User: The target is an HTH hxlR-type domain-containing protein from Actinomycetes.

Target sequence: MAARGGCKAVVADKWSMRVVSDLGAGPRRFTDLKRGLEGISQRMLTVTLRSLERDGIVTRTVLQVMPPNVTYELTPMGTAMLEAATPLLRWSTDYLPRITEARADYDARPGD

Starting nanobody, with each chain numbered sequentially rather than by an antibody scheme: QVQLQESGGGLVQAGGSLRLSCVASGRTFSTDYDVWFRQAPGKERKFVAAILAKFTDYAESVKGRFTISRDNAKNTVHLQMNSLKPEDTAVYYCHSLDLSTFRFYWGKGTQVTVSS

The two are predicted to dock like this:
Amino acid sequence: MAARGGCKAVVADKWSMRVVSDLGAGPRRFTDLKRGLEGISQRMLTVTLRSLERDGIVTRTVLQVMPPNVTYELTPMGTAMLEAATPLLRWSTDYLPRITEARADYDARPGD
Amino acid sequence: QVQLQESGGGLVQAGGSLRLSCVASGRTFSTDYDVWFRQAPGKERKFVAAILAKFTDYAESVKGRFTISRDNAKNTVHLQMNSLKPEDTAVYYCHSLDLSTFRFYWGKGTQVTVSS
């Protein structure tokens, strides 16, 4: 899995950026993440977290108490990835009125 | 469906402070890119401040005076506006971008008037 677009794959994945964004506010337990991510199944969250952990974007910490306490948090790489998205988001909000006008013009065209 | 509702606007004298709030229903803010815009009479809607998780961004004209924050427990985004100037007079709009779908949501706006 040494794809050239590793960062693009994470950004393009439906749930990966939402998980990363939620963890940007601090460490979370699995149940906290599931509650905050409307519509995610337990299986999908599990798969997403494993993928992010494998990529070094998220770290999983187990506190040795009874019962064991497991939390997830962003690594420095994960934090840097989230920060790197902000200029693109700023661009999209700056151009939103023009995008809206362009969509309206396109949709007003005679179509199929 | 998703609804955003702003509050906290009003009339204030120059040098004063206001705290705006935006409450979401139908979804949570915790994974969103949340933005405050403002629109002065006869002008285009302009970016004021944004928050993504712990990262914040500000228009140059408001840096040091305005602070954006998010209270996930209350599903609310705030804009603390200090040292207000007459040029801050505008309708302030809450805007939210869903990172997973790239759908946009807008509030109806709240008026802020700063008198000299």
């Amino acid at each position: 899995m040494a794809a050239r677009g590793g960062c693009k794959a994470v950004v393009a994945d439906k749930w990966s950026m939402r998980v990363v964004s939620d963890l940007g506010a601090g460490p979370r337990r699995f149940t906290d993440l599931k509650r905050g991510l409307e519509g995610i199944s337990q299986r999908m969250l599990t798969v997403t977290l494993r993928s992010l952990e494998r990529d070094g974007i998220v770290t999983r910490t187990v506190l040795q108490v009874m019962p064991p306490n497991v939390t997830y948090e962003l690594t420095p790489m994960g934090t840097a990835m989230l920060e790197a998205a902000t200029p693109l988001l700023r661009w999209s909000t700056d151009y939103l009125p023009r995008i809206t006008e362009a969509r309206a013009d396109y949709d007003a065209r005679p179509g199929d | 469906q998703v609804q955003l509702q702003e509050s906290g606007g009003g009339l204030v004298q120059a040098g004063g402070s206001l705290r705006l709030s935006c409450v979401a229903s139908g979804r949570t803010f915790s994974t969103d890119y949340d933005v405050w815009f403002r629109q002065a009479p006869g002008k285009e809607r302009k970016f004021v401040a944004a928050i993504l998780a712990k990262f914040t961004d500000y228009a140059e004209s408001v840096k040091g005076r305005f602070t954006i924050s998010r209270d996930n427990a209350k599903n609310t985004v705030h804009l603390q506006m200090n040292s207000l100037k007459p040029e801050d007079t505008a309708v302030y709009y809450c805007h939210s971008l869903d990172l997973s779908t790239f759908r946009f949501y807008w509030g109806k706006g709240t008026q802020v008037t700063v008198s000299s």

Expert: Every structure and effect on binding here is a computed prediction, presumably a reasonable guess, but not a measurement.

User: Claim: the binder mutant T28→L + F55→T binds better than the starting design. Agree or disagree?

Expert: Disagree; it is predicted to bind worse. CDR1 gains a hydrophobic side chain and CDR2 loses an aromatic ring. Neither design can be placed reliably on the target, so contacts cannot explain the difference. The starting design remains the baseline.

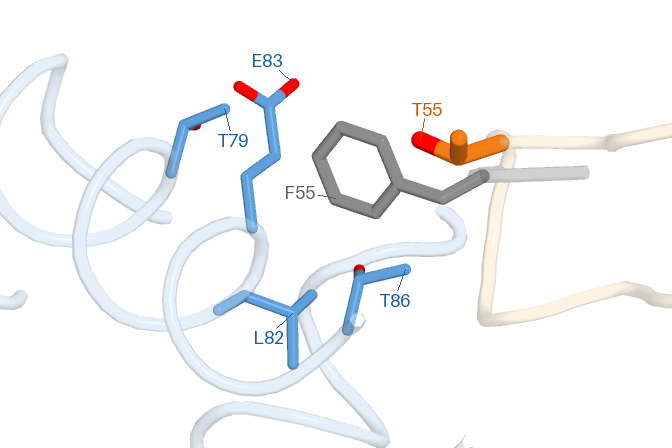
Binder F55→T near target T79, L82, E83 and T86, with the old side chain gray, the new one orange and target residues blue. The close-ups each come from a single predicted structure, whose polar contacts are dashed; the description keeps to bonds found in a majority of the models.

User: How does binding shift, if at all, with F104→H?

Expert: It shifts upward in the prediction. The binder now adopts a credible pose, with H104 in CDR3 resting against target T93 and L96. Histidine keeps a flat ring but adds polarity, which may suit a helical patch offering both a hydroxyl and a hydrocarbon side chain. This mutant becomes the baseline.

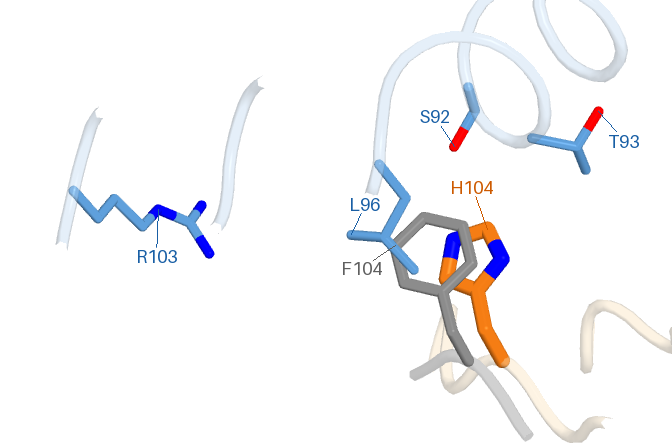
Binder F104→H beside target S92, T93 and L96.

User: Good or bad for binding: L52→F?

Expert: Bad, as modelled. In CDR2, L52 lies against target L82, T86 and L89 along one helix. Phenylalanine keeps the leucine contacts but loses T86, and binder K54 parts from target A25. The larger, rigid ring probably disturbs how the loop sits. L52 stays.

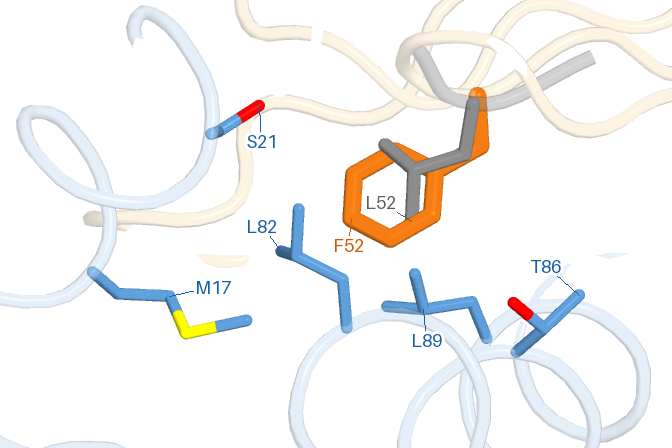
Binder L52→F with target L82, T86 and L89.

User: Is T28→N + S100→A a favourable change?

Expert: Yes, it is predicted to be favourable. In CDR1, T28 only grazes target G36, whereas N28 hydrogen-bonds to that residue's backbone and meets target E38 through both packing and a backbone hydrogen bond. In CDR3, A100 gives up serine's hydrogen bond to target R18 but stays against it and also reaches target K14.

Binder L99 gains contact with target M17, while binder F55 loses target T79. Either mutation could account for the improvement, and both enter the baseline.

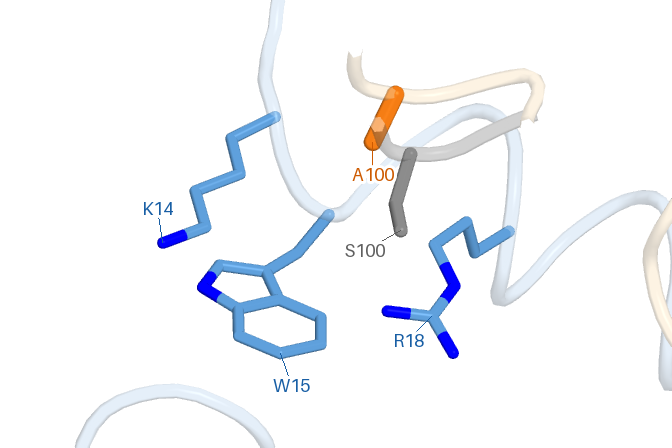
Binder S100→A near target K14, W15 and R18.

User: Classify the effect of F55→I on affinity: enhancing, neutral or detrimental?

Expert: Enhancing, by the prediction. Both side chains at this CDR2 position sit against target L82 and E83, and binder L97 actually loses contact with target L89. A compact, branched side chain may fit the helix more comfortably, but the contacts alone do not explain the gain. I55 is carried forward.

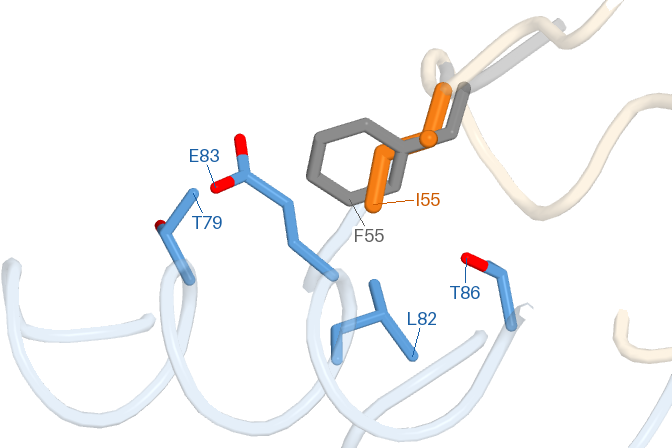
Binder F55→I alongside target T79, L82, E83 and T86.

User: Claim: N28→T + I55→V makes a better binder than the baseline. Agree or disagree?

Expert: Disagree; weaker binding is expected. In the current baseline, N28 only brushes target G36 and E38, and threonine keeps just the light touch on E38. Valine, a carbon shorter than isoleucine, retains target E83 but no longer reaches L82. That lost hydrophobic contact is a plausible cause, though the mutations are not separated. N28 and I55 remain.

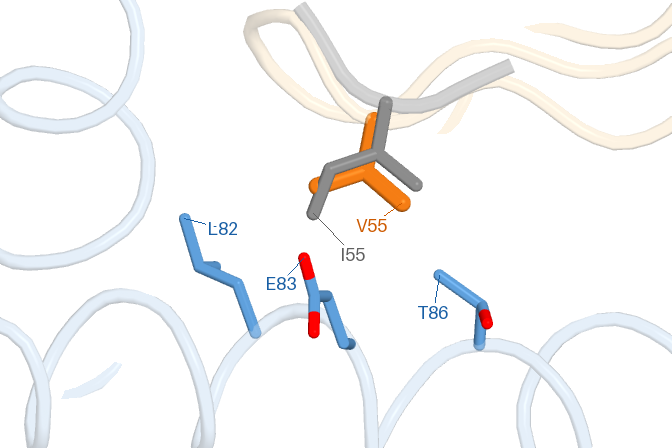
Binder I55→V facing target L82, E83 and T86.

User: Which way, if any, does D98→Y + A100→Y move binding?

Expert: Predicted binding moves downward. In CDR3, D98 only skims target R18, while Y98 leans on it and forms a hydrogen bond. Y100 touches target K14 and R18, as alanine does. A close approach of like charges between binder R27 and target R18 disappears, but so does the contact between binder L99 and target M17. The added bulk or the lost negative charge may outweigh the gains. Neither mutation is kept.

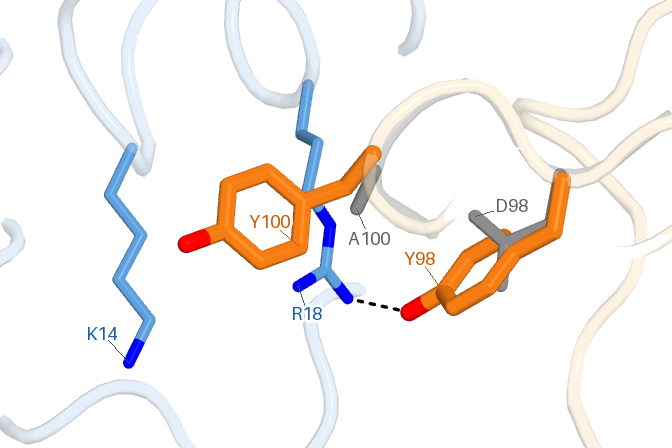
Binder D98→Y + A100→Y with target K14 and R18.

User: Is T31→S good or bad for binding?

Expert: Neither; predicted binding is about the same. T31 in CDR1 makes a backbone hydrogen bond to target S21 and touches D22. Serine preserves these, settles against S21 and hydrogen-bonds to target R18, while binder A100 picks up target W15. Threonine's methyl group seems dispensable, yet the extra contacts bring no clear benefit. The baseline keeps T31.

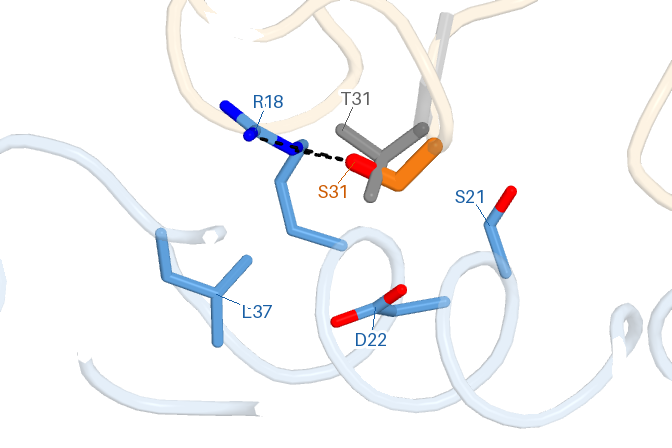
Binder T31→S among target R18, S21 and D22.

User: Would K54→R be favourable for binding the target?

Expert: It is computed to be neutral. K54 in CDR2 rests on target A25, and arginine does the same while adding a hydrogen bond to the A25 backbone. Such a bond may do little more than replace one to water. K54 is retained.

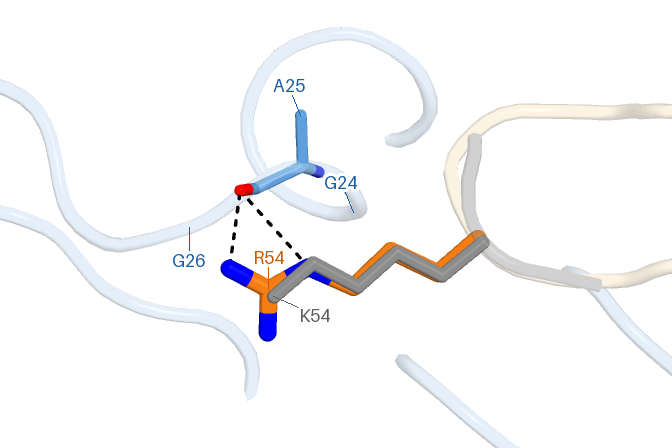
Binder K54→R next to target G24, A25 and G26.

User: Enhancing, neutral or detrimental: Y33→L?

Expert: Strongly detrimental in the prediction. Y33 in CDR1 spans target L89, R90 and T93, and with leucine the binder no longer has a dependable pose. Hydrophobicity alone appears insufficient, so this helical surface may need tyrosine's broad ring, its reach or its hydroxyl. Y33 stays.

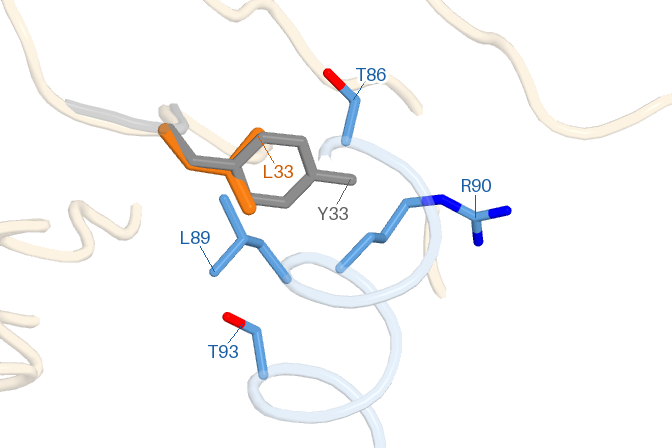
Binder Y33→L with target T86, L89, R90 and T93.

User: Claim: the T31→D mutant improves on the baseline. Agree or disagree?

Expert: Disagree; its modelled binding is worse. Aspartate forms a salt bridge with target R18 and still touches D22, but the backbone hydrogen bond to target S21 is gone. New contacts from binder L52 to target L89 and binder A100 to target W15 do not compensate. The lost bond, or an acid placed beside acidic D22, could be responsible. T31 remains.

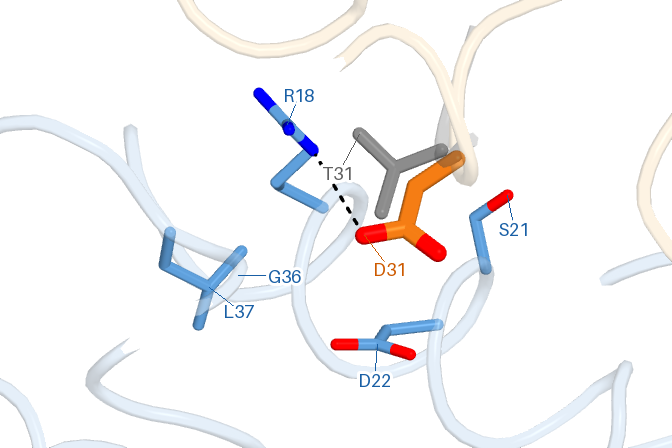
Binder T31→D near target R18, S21 and D22.

User: Does binding shift with D98→N?

Expert: It is predicted to shift downward. Both residues make only glancing contact with target R18, so the contacts offer no explanation. Asparagine is nearly the same shape but uncharged, which suggests that attraction to the arginine matters even without close packing. D98 is kept.

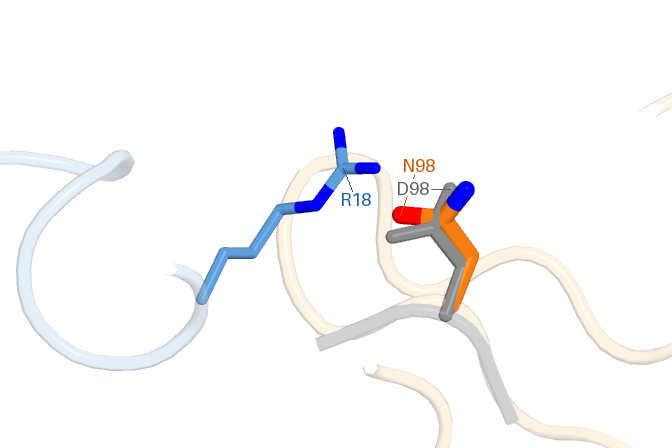
Binder D98→N beside target R18.

User: Good or bad: D32→E?

Expert: Bad for predicted binding. D32 in CDR1 has no consistent contact with the target, while the longer glutamate reaches target R18 to form a salt bridge. However, binder L99 loses target M17. The new charge pair may come at the expense of more useful hydrophobic packing nearby. The baseline is unchanged.

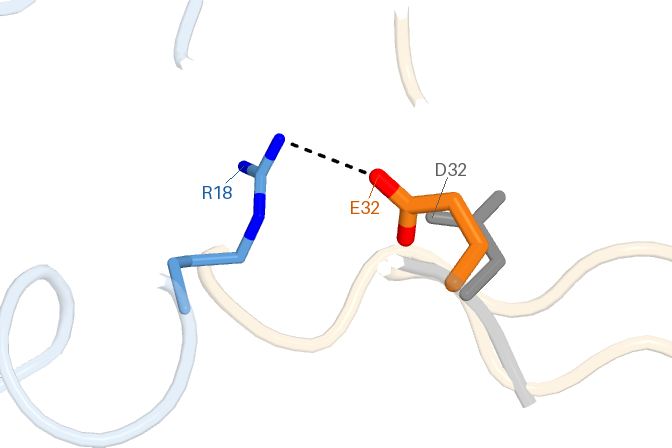
Binder D32→E with target R18.

User: Does K54→L count as a favourable mutation?

Expert: It is expected to be neither favourable nor harmful. Leucine lies against target A25 just as lysine does. Since lysine, arginine and leucine fare alike, the hydrocarbon part of the side chain seems sufficient and a positive charge unnecessary. K54 stays in place.

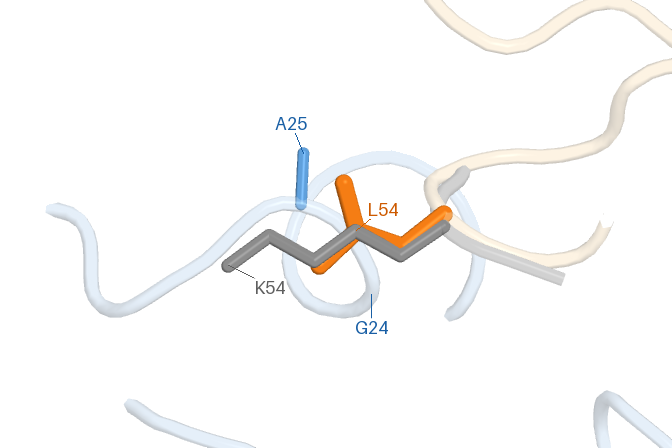
Binder K54→L by target G24 and A25.

User: How would you classify D98→G: enhancing, neutral or detrimental?

Expert: Detrimental to computed affinity. Glycine gives up the light contact with target R18, and binder L99 separates from target M17, although binder T31 and F102 gain packing against target S21 and L89, respectively. As with asparagine and tyrosine here, the negative charge is lost, a plausible common cause. Glycine may also loosen CDR3. D98 remains.

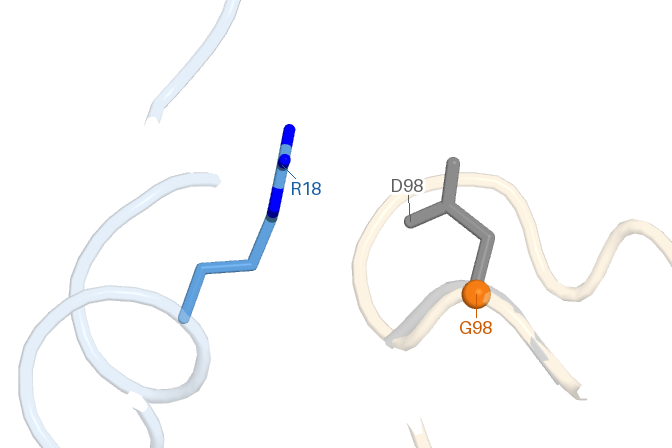
Binder D98→G near target R18.

User: Claim: Y33→K + V35→L binds better than the baseline. Agree or disagree?

Expert: Disagree; it is predicted to bind far worse. In the baseline's CDR1, Y33 covers target L89, R90 and T93, while V35 just reaches T93. The mutant cannot be positioned with any certainty. Lysine removes the ring and would bring a positive charge near target R90. Given Y33→L, that is the likelier culprit, though V35→L may contribute. Both are dropped.

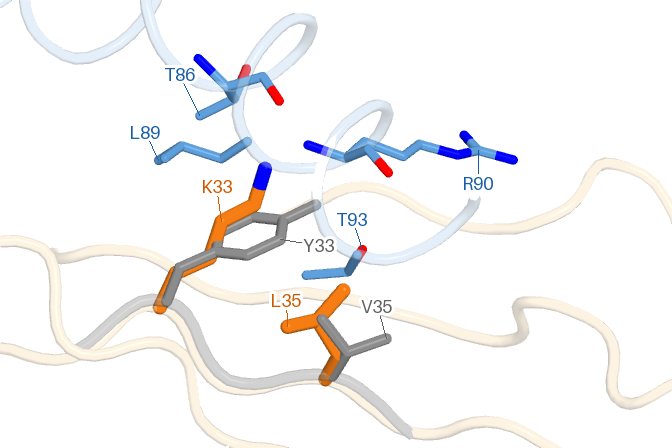
Binder Y33→K + V35→L laid onto the earlier design's pose, near target T86, L89, R90 and T93.

User: What shift in binding, if any, comes with Y33→V?

Expert: A large downward one is predicted. Tyrosine's contacts with target L89, R90 and T93 again give way to an uncertain pose. Short, branched valine probably cannot cover that patch, reinforcing the view that the aromatic side chain anchors the interface. Y33 is retained.

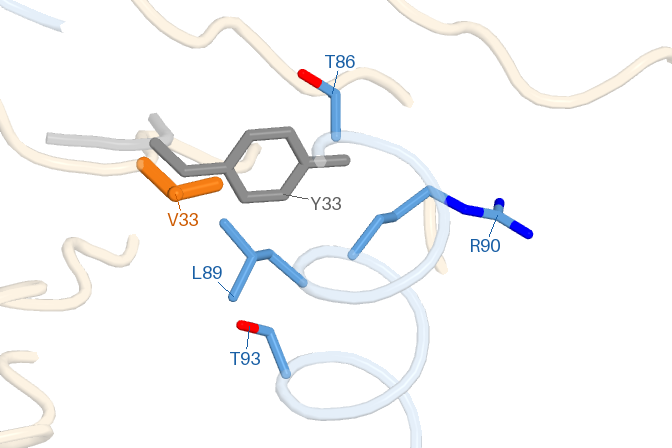
Binder Y33→V with target T86, L89, R90 and T93.

User: Good or bad for binding: D34→T?

Expert: Good, according to the prediction. Neither residue at this CDR1 position touches the target consistently, so the effect is probably indirect. Binder T31 now presses against target S21, binder V35 settles onto target T93, and framework R45 hydrogen-bonds to the T93 backbone, while binder L52 loses target T86. Replacing a charge with a strand-friendly residue next to Y33 may help seat its neighbours. T34 joins the baseline.

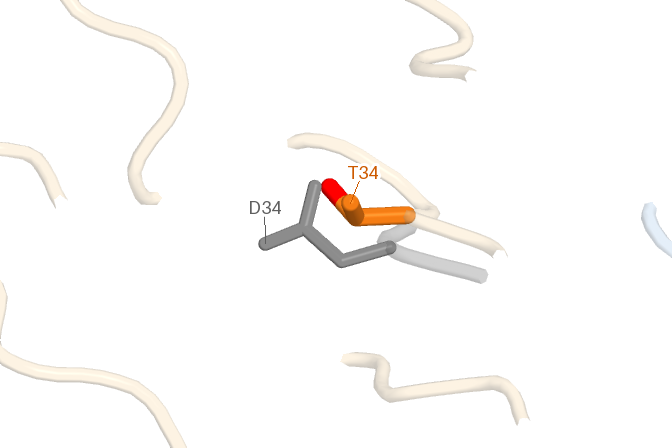
Binder D34→T, with no target residue close enough to be drawn.

User: Which design is best overall?

Expert: The one carrying T28→N + D34→T + F55→I + S100→A + F104→H. It is predicted to bind far better than the start, with a confidently modelled interface.

Final sequence: QVQLQESGGGLVQAGGSLRLSCVASGRNFSTDYTVWFRQAPGKERKFVAAILAKITDYAESVKGRFTISRDNAKNTVHLQMNSLKPEDTAVYYCHSLDLATFRHYWGKGTQVTVSS

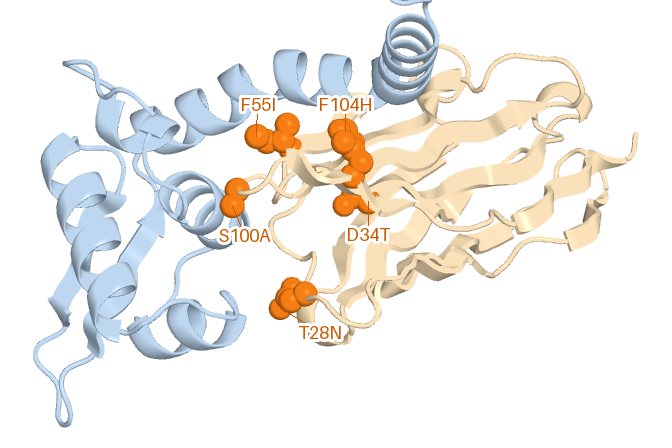
The whole final complex, with the target pale blue, the binder pale orange and side chains that differ from the start as orange spheres.

User: What does this target want from a binder?

Expert: The predictions favour well-fitted packing along the target's helical surface from L82 to P97. Binder Y33 appears central, covering target L89, R90 and T93. In CDR2, leucine at 52 and isoleucine at 55 suit the patch around target L82 better than phenylalanine, and in CDR3 histidine at 104 suits target S92, T93 and L96. Binder V35, F37, R45, F47, H95, L97 and W106 extend this face, and binder D57 forms a salt bridge with target R90, though none of these is varied alone.

Around target R18, the predictions favour binder D98, which forms a salt bridge with it in the final design, along with threonine or serine at 31 and L99 against target M17. Binder N28 and A100 are supported as a pair. Binder position 54 accepts lysine, arginine or leucine, and 34 does better with threonine than aspartate despite making no steady contact.

Above all, they argue against replacing binder Y33 with an aliphatic residue, and probably lysine. They also disfavour removing the charge at 98, placing tyrosines at both 98 and 100, and reaching for target R18 with aspartate at 31 or glutamate at 32, where a new salt bridge comes with a lost contact and weaker predicted binding.